A phenylalanine on a helix near the C-terminus sat in the middle of this site, with a glutamate nearby, a leucine-rich tail to one side and a proline-bearing loop to the other. The target was a bacterial MIP18 family-like domain-containing protein, and the binder was an antibody Fv.

Target sequence: MSGLQINEAGSRTRPTRDALIEALCTVYDPEIPVNIYDLGLIYRLEVDAEGKVEVDMTLTAPACPVAGTLPHEVGRVIDAVPGVTDATIRLVWQPPWNQERMSDEAKFQLGLL

Starting design: VH: QVQLQESGPGLVKPSETLSLTCTVSGFSIEFSSRHWVRQAPGKGLEWLGVIAQSGTSYYNTPFTSRLTISVDTSKNQFSLKLSSVTAADTAVYYCARAEMQALEHWGQGTLVTVSS VL: EIVLTQSPDFQSVTPKEKVTITCRASQSVNIFLHWYQQKPDQSPKLLIKHASTLESGIPSRFSGSGSGTDFTLTINSLEAEDAATYYCQQSKSRLSTFGQGTKLEIK

Predicted structure:
């Protein structure tokens, strides 16, 4: 039985983009005290009709020693969102991350704005 | 070693403008957010405002019409002006700097008394 | 405005005891909460930044924990020099606020 979306019309169960984004906002970069969504580390976020989620993400530097743990945490928080049936997290390196990808909120927390 | 020092008049008359300068040594303030905090005698800390690296300012709500924070990077200084002061503005005034909004470095504080 | 409420307002403590001070925010501040120590006639000193990161030069007996609305400062084995007033501060909002303070005295 996939997520909250069952074969009956009474289920209102697909994850919303807003709920997925809220979950991503709970995940923090280990070196920068700003969540990974506000840092601009999420390059792609897709959800299909069955509640399967795909996330393409990057890191602030390719040699980050905790690179293996952050994608797992992303997977965990996405899996916990109501209606998610499966989550695939891919680490990507193109285009390279830079500061201009940060939200205004992240720039504020870093004292830039 | 980073040092911040407040300077300005210790006595200001009611209705006039309180003006303080924070002089910083051992670090360039260009790459910081610059904060002012005050503490009335026997009371807790009150955040007044900040000027971000970009020059954008945010002021605590009671002060939005009276407070101006400015920066002069060529002198490594930033300043506070608080207009239309009353006795309620008597406090120790602190300057502080932050990189990520935690106030890592503080001045020693200067008492400003508002009195006739 | 995000209100920070500290508990207790005052505590008399014996050296070598474990002391906890709490800070509760009126709405979530995520991890953007910082702890300061102020000794009499001195400026405040940063102890903990971003909920749990110990500032350089601060003794390891100090620690911070929490996220969202509930935060704790812990002094694991109190020393006499720790008699001070402690403040939390949130920087989640553009309009930063401080808690009302917690005064620790040595008994």
């Amino acid at each position: 039985m996939s997520g909250l979306q069952i074969n009956e019309a009474g289920s209102r169960t697909r994850p919303t983009r807003d709920a997925l984004i809220e979950a991503l906002c709970t995940v923090y970069d280990p070196e920068i005290p700003v969540n990974i969504y506000d840092l601009g580390l999420i390059y792609r976020l897709e959800v299909d009709a069955e509640g399967k989620v795909e996330v393409d993400m990057t890191l602030t530097a390719p040699a980050c020693p905790v690179a293996g743990t952050l994608p797992h945490e992303v997977g965990r928080v996405i899996d916990a969102v109501p209606g998610v049936t499966d989550a695939t997290i891919r680490l990507v390196w193109q285009p390279p991350w830079n500061q201009e990808r940060m939200s205004d909120e992240a720039k504020f927390q870093l004292g830039l704005l | 070693q980073v040092q911040l020092q407040e300077s300005g008049p210790g006595l200001v008359k009611p209705s006039e403008t309180l003006s303080l300068t924070c002089t910083v040594s051992g670090f360039s303030i260009e790459f910081s957010s610059r904060h002012w905090v005050r503490q009335a005698p026997g009371k807790g800390l009150e955040w007044l405002g900040v000027i971000a690296q970009s020059g954008t300012s945010y002021y605590n709500t009671p002060f939005t019409s009276r407070l101006t924070i400015s920066v002069d990077t060529s002198k490594n200084q930033f300043s506070l002006k608080l207009s239309s002061v009353t006795a309620a503005d008597t406090a120790v005034y602190y300057c502080a700097r932050a990189e990520m909004q935690a106030l890592e470095h503080w001045g020693q504080g200067t008492l400003v008394t508002v009195s006739s | 405005e995000i209100v920070l409420t500290q508990s207790p307002d005052f505590q008399s403590v014996t050296p070598k005891e474990k002391v906890t001070i709490t800070c509760r925010a009126s709405q979530s501040v995520n991890i953007f909460l910082h702890w300061y120590q102020q000794k009499p006639d001195q400026s405040p000193k940063l102890l903990i930044k971003h909920a749990s990161t110990l500032e350089s030069g601060i003794p390891s007996r100090f620690s911070g924990s929490g996220s969202g609305t509930d935060f704790t400062l812990t002094i694991n084995s109190l020393e006499a020099e720790d008699a001070a007033t402690y403040y939390c501060q949130q920087s989640k909002s553009r309009l930063s606020t401080f808690g009302q303070g917690t005064k620790l005295e040595i008994k």

However plausible they look, all structures and binding effects here were computed, not measured. Numbering runs sequentially along each chain; binder residues are marked VH or VL, and unmarked residues are the target's.

At the start, that phenylalanine, F108, touched VH Y58, VH Q101 and VL R94. CDR-H2 ran along the tail at G111 to L113, while VH M100, VL I31 and VL H50 gathered around P33.

## Candidate 1: CDR-L3 charges

Relative to the starting design, VL K92→D + VL R94→K was predicted to bind worse. The arginine had formed a salt bridge with E105 and leaned on F108, while the original lysine only grazed the helix. The mutant had no reliable pose. An aspartate near E105 could have been repulsive, but the two effects could not be separated.

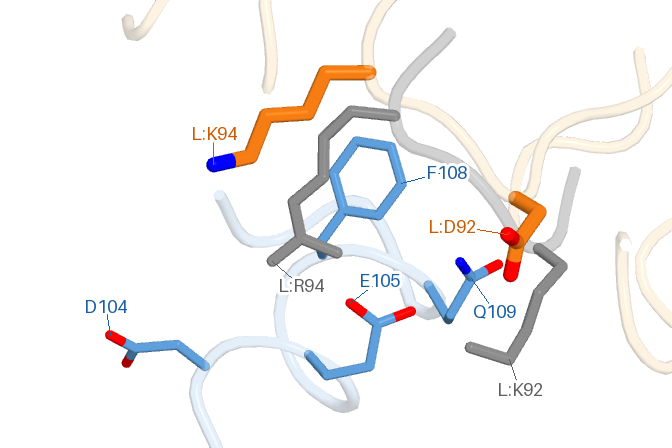
VL K92→D + VL R94→K beside D104, E105, F108 and Q109, with old side chains gray, new ones orange and target residues blue. Dashes in these pictures mark polar contacts in a single prediction; the discussion ignores those that don't recur across predictions.

## Candidate 2: VH 58 and VL 30

The computed verdict on VH Y58→K + VL N30→G was that binding worsened sharply. The tyrosine had rested against F108 and L113, and the asparagine had hydrogen-bonded to Y28. Lysine seemed a poor partner for two hydrophobic side chains, though without a dependable pose that remained a guess.

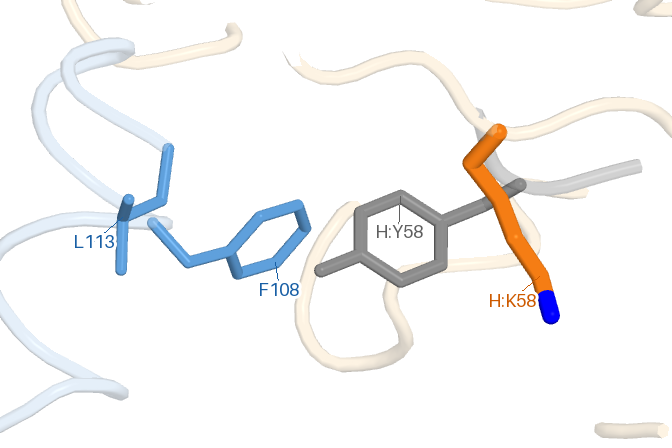
VH Y58→K beside F108 and L113.

## Candidate 3: VL 94

Engineered into the starting design, VL R94→Y loosened predicted binding. Again the binder could not be placed with confidence. Tyrosine offered a ring for F108 but no positive charge for E105, so losing the salt bridge was a likely cost.

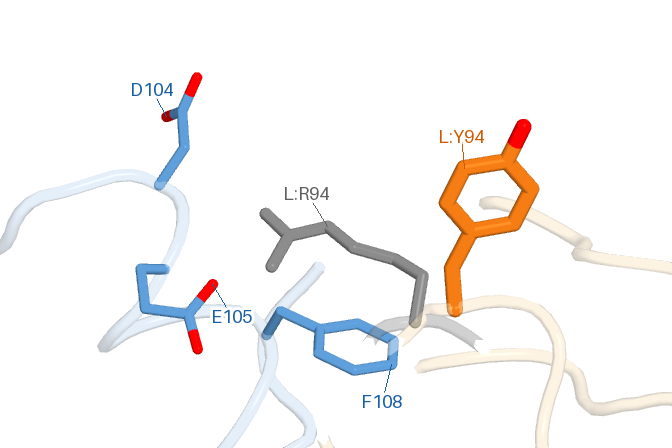
VL R94→Y beside D104, E105 and F108.

## Candidate 4: VL 32

The VL F32→Y variant outperformed the starting design in modelled binding. The ring still lay against Q109, and the residue now hydrogen-bonded to the backbone of P33. The added hydroxyl apparently let one side chain engage both helix and loop. Although VL N30 lost its hydrogen bond to Y28, this became the best design so far.

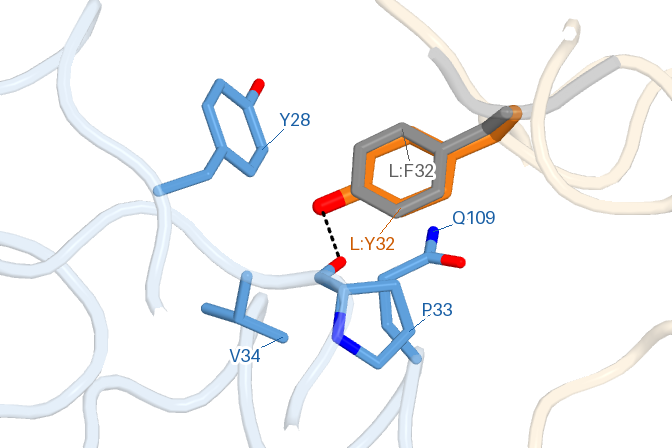
VL F32→Y among Y28, P33, V34 and Q109.

## Candidate 5: VH 52

The VH A52→R variant's predicted affinity decreased. Alanine had nestled against L113, whereas arginine reached to F108, touching it and bonding to its backbone. The backbone pairing with the tail also slipped: VH Q53 lost its bond to G111, and VH S54 switched from L112 to G111. That disturbance probably outweighed the new contacts, and alanine stayed.

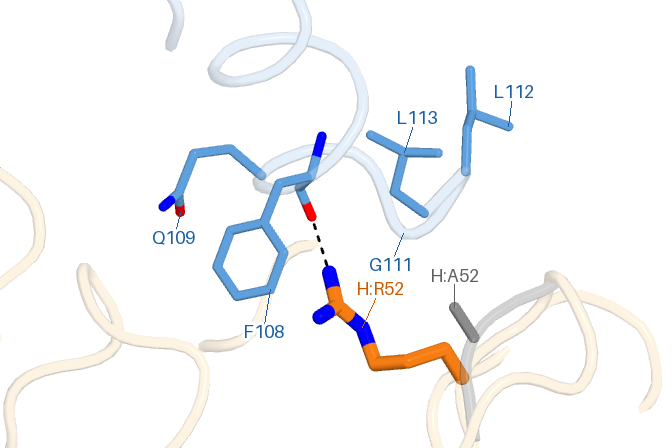
VH A52→R with F108, G111, L112 and L113.

## Candidate 6: VL 32

Relative to the best design so far, VL Y32→K was expected to bind far worse. Lysine still touched Q109 but made no bond to P33, and VL I31 and VL H50 also lost contact with that proline. The tyrosine may therefore have helped seat its neighbours against the loop.

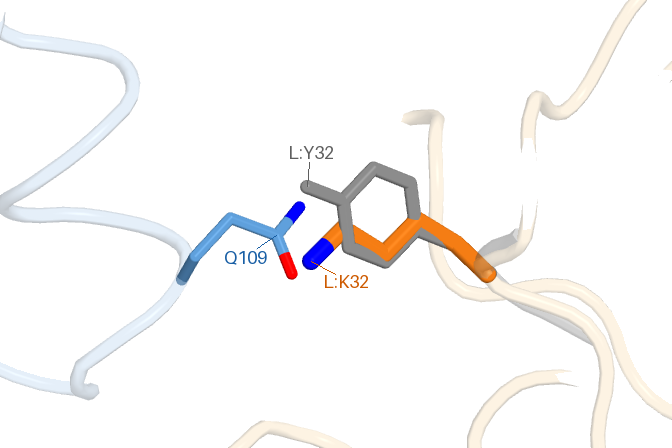
VL Y32→K beside Q109, with the old binder laid onto the new pose.

## Candidate 7: VH 100 and VL 30

For VH M100→F + VL N30→A, the verdict was improved binding in the prediction. Phenylalanine met P33 and L110 as methionine had, alanine skimmed Y28 as asparagine had, and VH Q53 gained contact with G111. A rigid ring plausibly fitted the hydrophobic patch better, but neither mutation was tested alone. Both were carried forward.

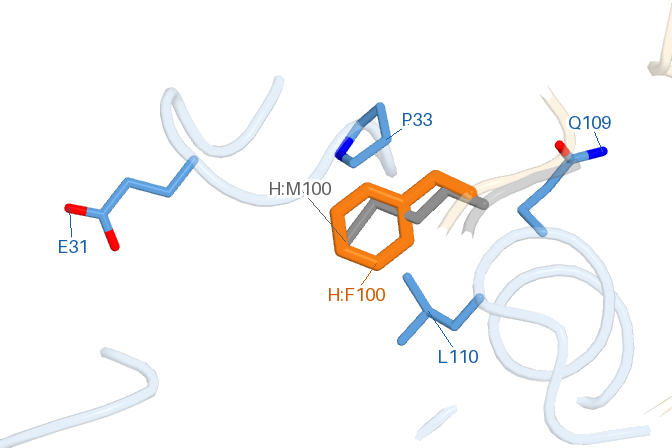
VH M100→F with E31, P33, Q109 and L110.

## Candidate 8: VL 94

Introduced into the best design so far, VL R94→M weakened modelled binding. Methionine preserved the contact with F108 but gave up the salt bridge to E105. As with tyrosine earlier, hydrophobic bulk seemed insufficient here.

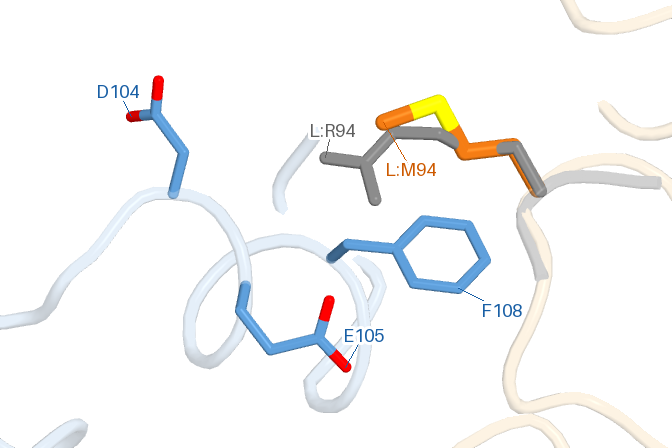
VL R94→M beside D104, E105 and F108.

## Candidate 9: VH 31

The VH F31→S variant's predicted binding surpassed that of the best design so far. Neither residue held a steady contact with the target. A salt bridge appeared between VL K92 and E105, but the contacts did not explain how a mutation on the other chain produced it. The serine was kept.

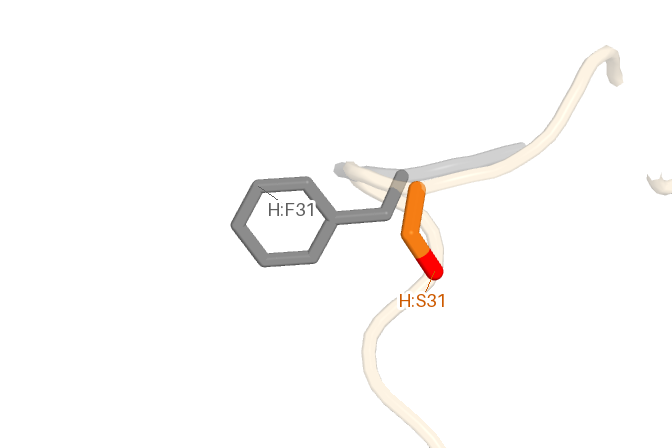
VH F31→S, with no target residue close enough to be drawn.

## Candidate 10: VH 100 and VL 91

With VH F100→V + VL S91→G, computed affinity fell. Valine reached P33 but not L110, while glycine retained the serine's backbone bond to Q109. VL K92 gained a backbone bond to Q109, but VH Y58 came away from F108 and L113, and VL I31 from P33. Either the smaller valine or a more flexible CDR-L3 could have been responsible.

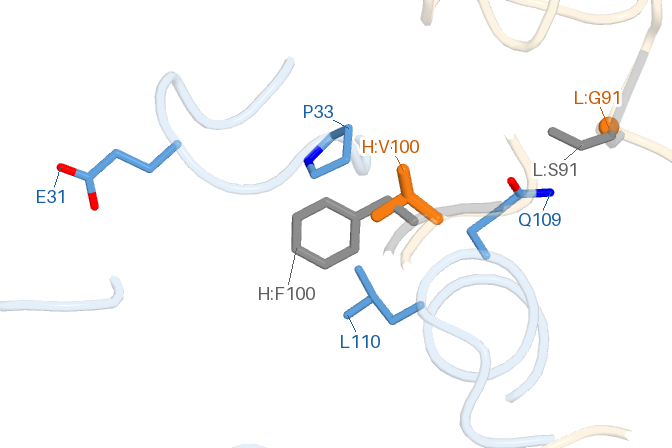
VH F100→V + VL S91→G with E31, P33, Q109 and L110.

## Candidate 11: VH 57

Compared with the best design so far, VH S57→T was predicted to bind about the same. Neither side chain consistently touched the target, so the extra methyl presumably had little to act on. It was not adopted.

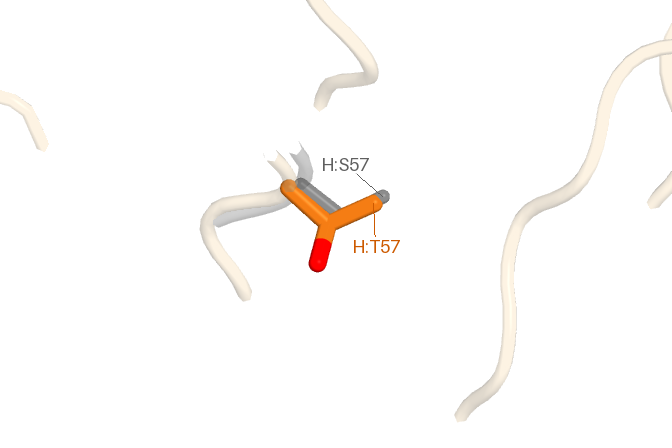
VH S57→T, with no target residue near enough to show.

## Candidate 12: VL 52

The modelled verdict on VL S52→T was that binding held roughly steady. This CDR-L2 position made no lasting target contact before or after, and serine remained.

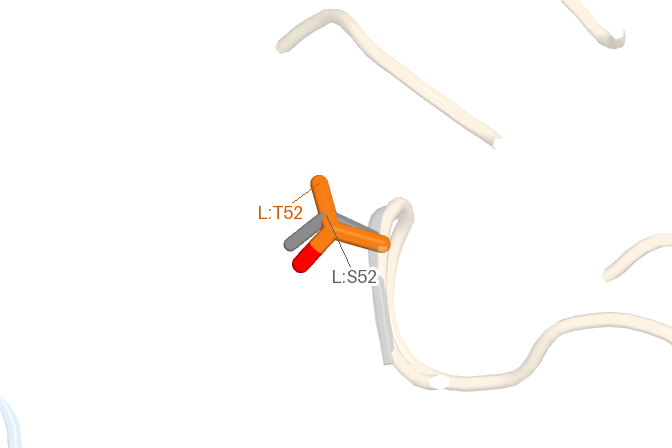
VL S52→T, with no target residue within drawing range.

## Candidate 13: VL 32

Built into the best design so far, the reversion VL Y32→F loosened predicted binding. Contact with Q109 survived, but the hydrogen bond to the P33 backbone disappeared. Removing only the hydroxyl mirrored candidate 4, supporting that bond as the source of tyrosine's advantage.

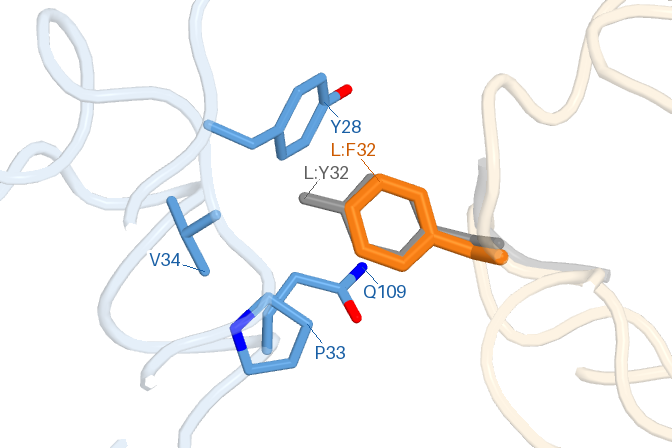
VL Y32→F among Y28, P33, V34 and Q109.

## Candidate 14: VH 101 and VL 93

The VH Q101→W + VL S93→V variant underperformed the best design so far in computed binding. Tryptophan reproduced glutamine's contacts with F108 and Q109, and valine, like serine, only brushed F108. New bonds formed from VH S54 to L113 and VL K92 to Q109, but VH A52 left L113, and VH Q53 lost its G111 bond and L112 contact. The bulky indole may have displaced the tail, though valine's part was unresolved.

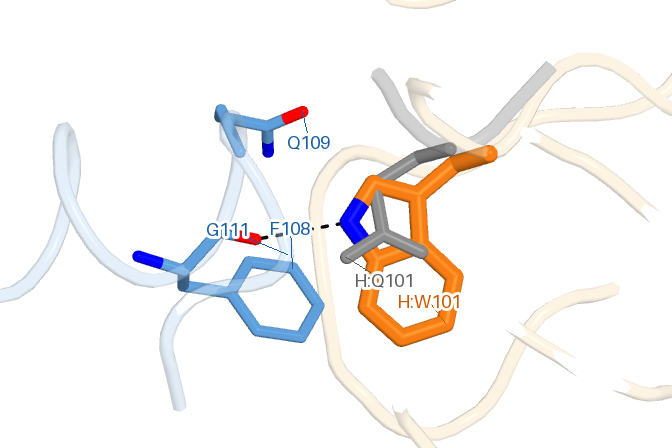
VH Q101→W beside F108, Q109 and G111.

## Candidate 15: VH 33 and VH 100

Expected affinity for the VH S33→R + VH F100→Y variant decreased. Where serine had scarcely reached G111, arginine pressed against F108 and G111 and bonded to the L113 backbone. Tyrosine kept the contacts with P33 and L110. However, the backbone pairing of VH Q53 with G111 and VH S54 with L112 broke, suggesting another costly disturbance of the tail. A penalty from the new hydroxyl was also possible.

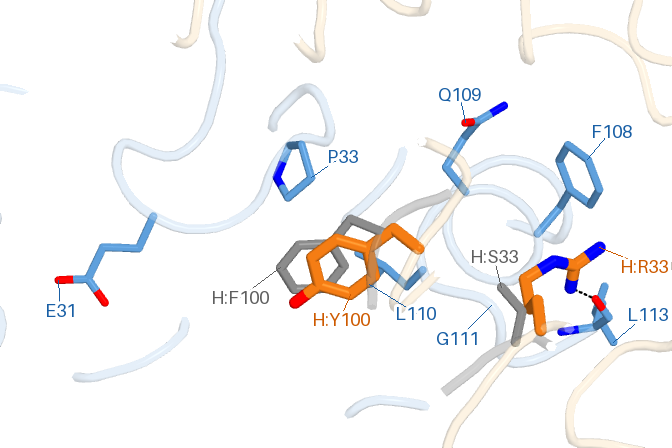
VH S33→R + VH F100→Y with P33, F108, L110, G111 and L113.

## Candidate 16: VH 100

Relative to the best design so far, VH F100→I was predicted to bind worse. Isoleucine still touched P33 and L110, and VL K92 gained a backbone bond to Q109, but VH S54 lost its bonds to L112 and VH Y58 left F108. Shape seemed to matter beyond hydrophobicity, with the branched side chain perhaps seating the target differently.

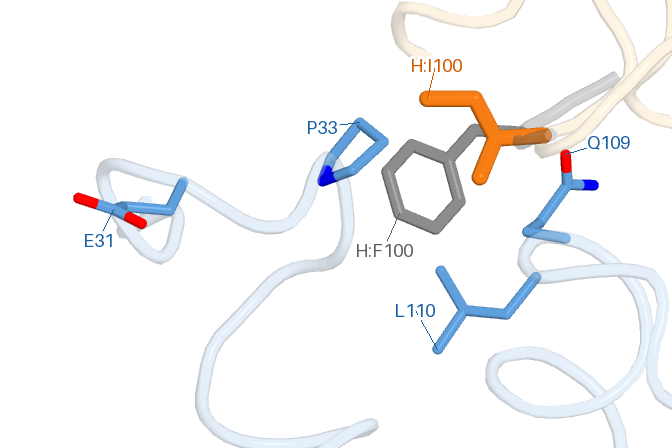
VH F100→I with E31, P33, Q109 and L110.

## Candidate 17: VL 32 and VL 94

For VL Y32→S + VL R94→M, the computed verdict was much weaker binding. Serine hydrogen-bonded to Q109 but lacked tyrosine's packing and its bond to P33, and VL I31 also lost that proline. Methionine again kept F108 without bridging to E105. Since it had already hurt alone, the two losses probably compounded.

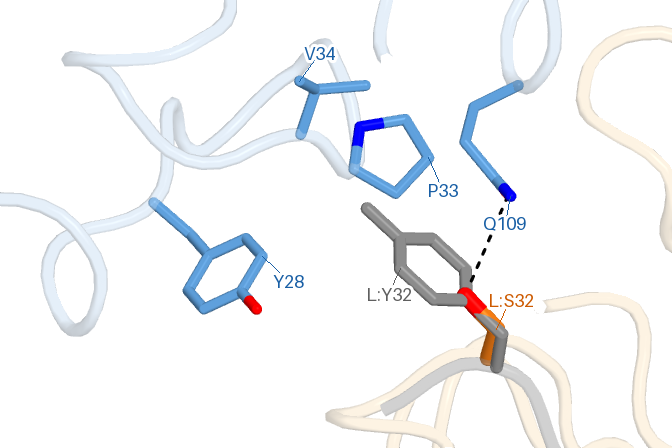
VL Y32→S among Y28, P33, V34 and Q109.

## Candidate 18: VH 53

Placed in the best design so far, VH Q53→S roughly preserved predicted binding. Serine kept the backbone pairing with G111 and exchanged glutamine's packing on G111 and L112 for a side-chain bond to the G111 backbone. VH T56 picked up L113, while VL K92 lost its salt bridge. The backbone seemed to matter more than the side chain here, and glutamine stayed.

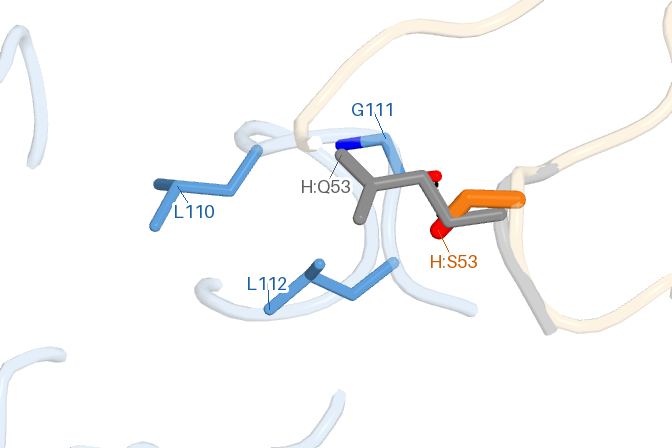
VH Q53→S beside L110, G111 and L112.

## The resulting design

The overall best was candidate 9, carrying VH F31→S + VH M100→F + VL N30→A + VL F32→Y. It was predicted to bind far better than the start, with a confidently modelled interface.

Final design: VH: QVQLQESGPGLVKPSETLSLTCTVSGFSIESSSRHWVRQAPGKGLEWLGVIAQSGTSYYNTPFTSRLTISVDTSKNQFSLKLSSVTAADTAVYYCARAEFQALEHWGQGTLVTVSS VL: EIVLTQSPDFQSVTPKEKVTITCRASQSVAIYLHWYQQKPDQSPKLLIKHASTLESGIPSRFSGSGSGTDFTLTINSLEAEDAATYYCQQSKSRLSTFGQGTKLEIK

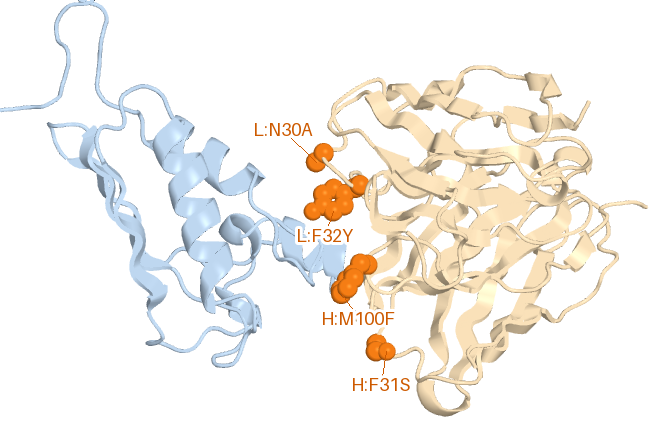
The whole final complex, with the target pale blue, the binder pale orange and side chains that differ from the start as orange spheres.

## What the target wanted

The predictions favored tyrosine at VL 32, lying on Q109 and bonding to the P33 backbone, and phenylalanine at VH 100 against P33 and L110. At VL 94 they favored arginine, which served both E105 and F108. VH Y58 and VH Q101 completed the packing around F108, though each was changed only alongside another mutation. Serine was preferred to phenylalanine at VH 31 for reasons that stayed unclear.

Along the tail, the favored arrangement was a small residue at VH 52, with the backbones of VH 53 and VH 54 paired to G111 and L112. The predictions argued against removing the hydroxyl or ring at VL 32, neutralizing VL 94, or putting a branched aliphatic residue at VH 100. They also disfavored candidates with added bulk near the tail, where new contacts came at the expense of that backbone pairing.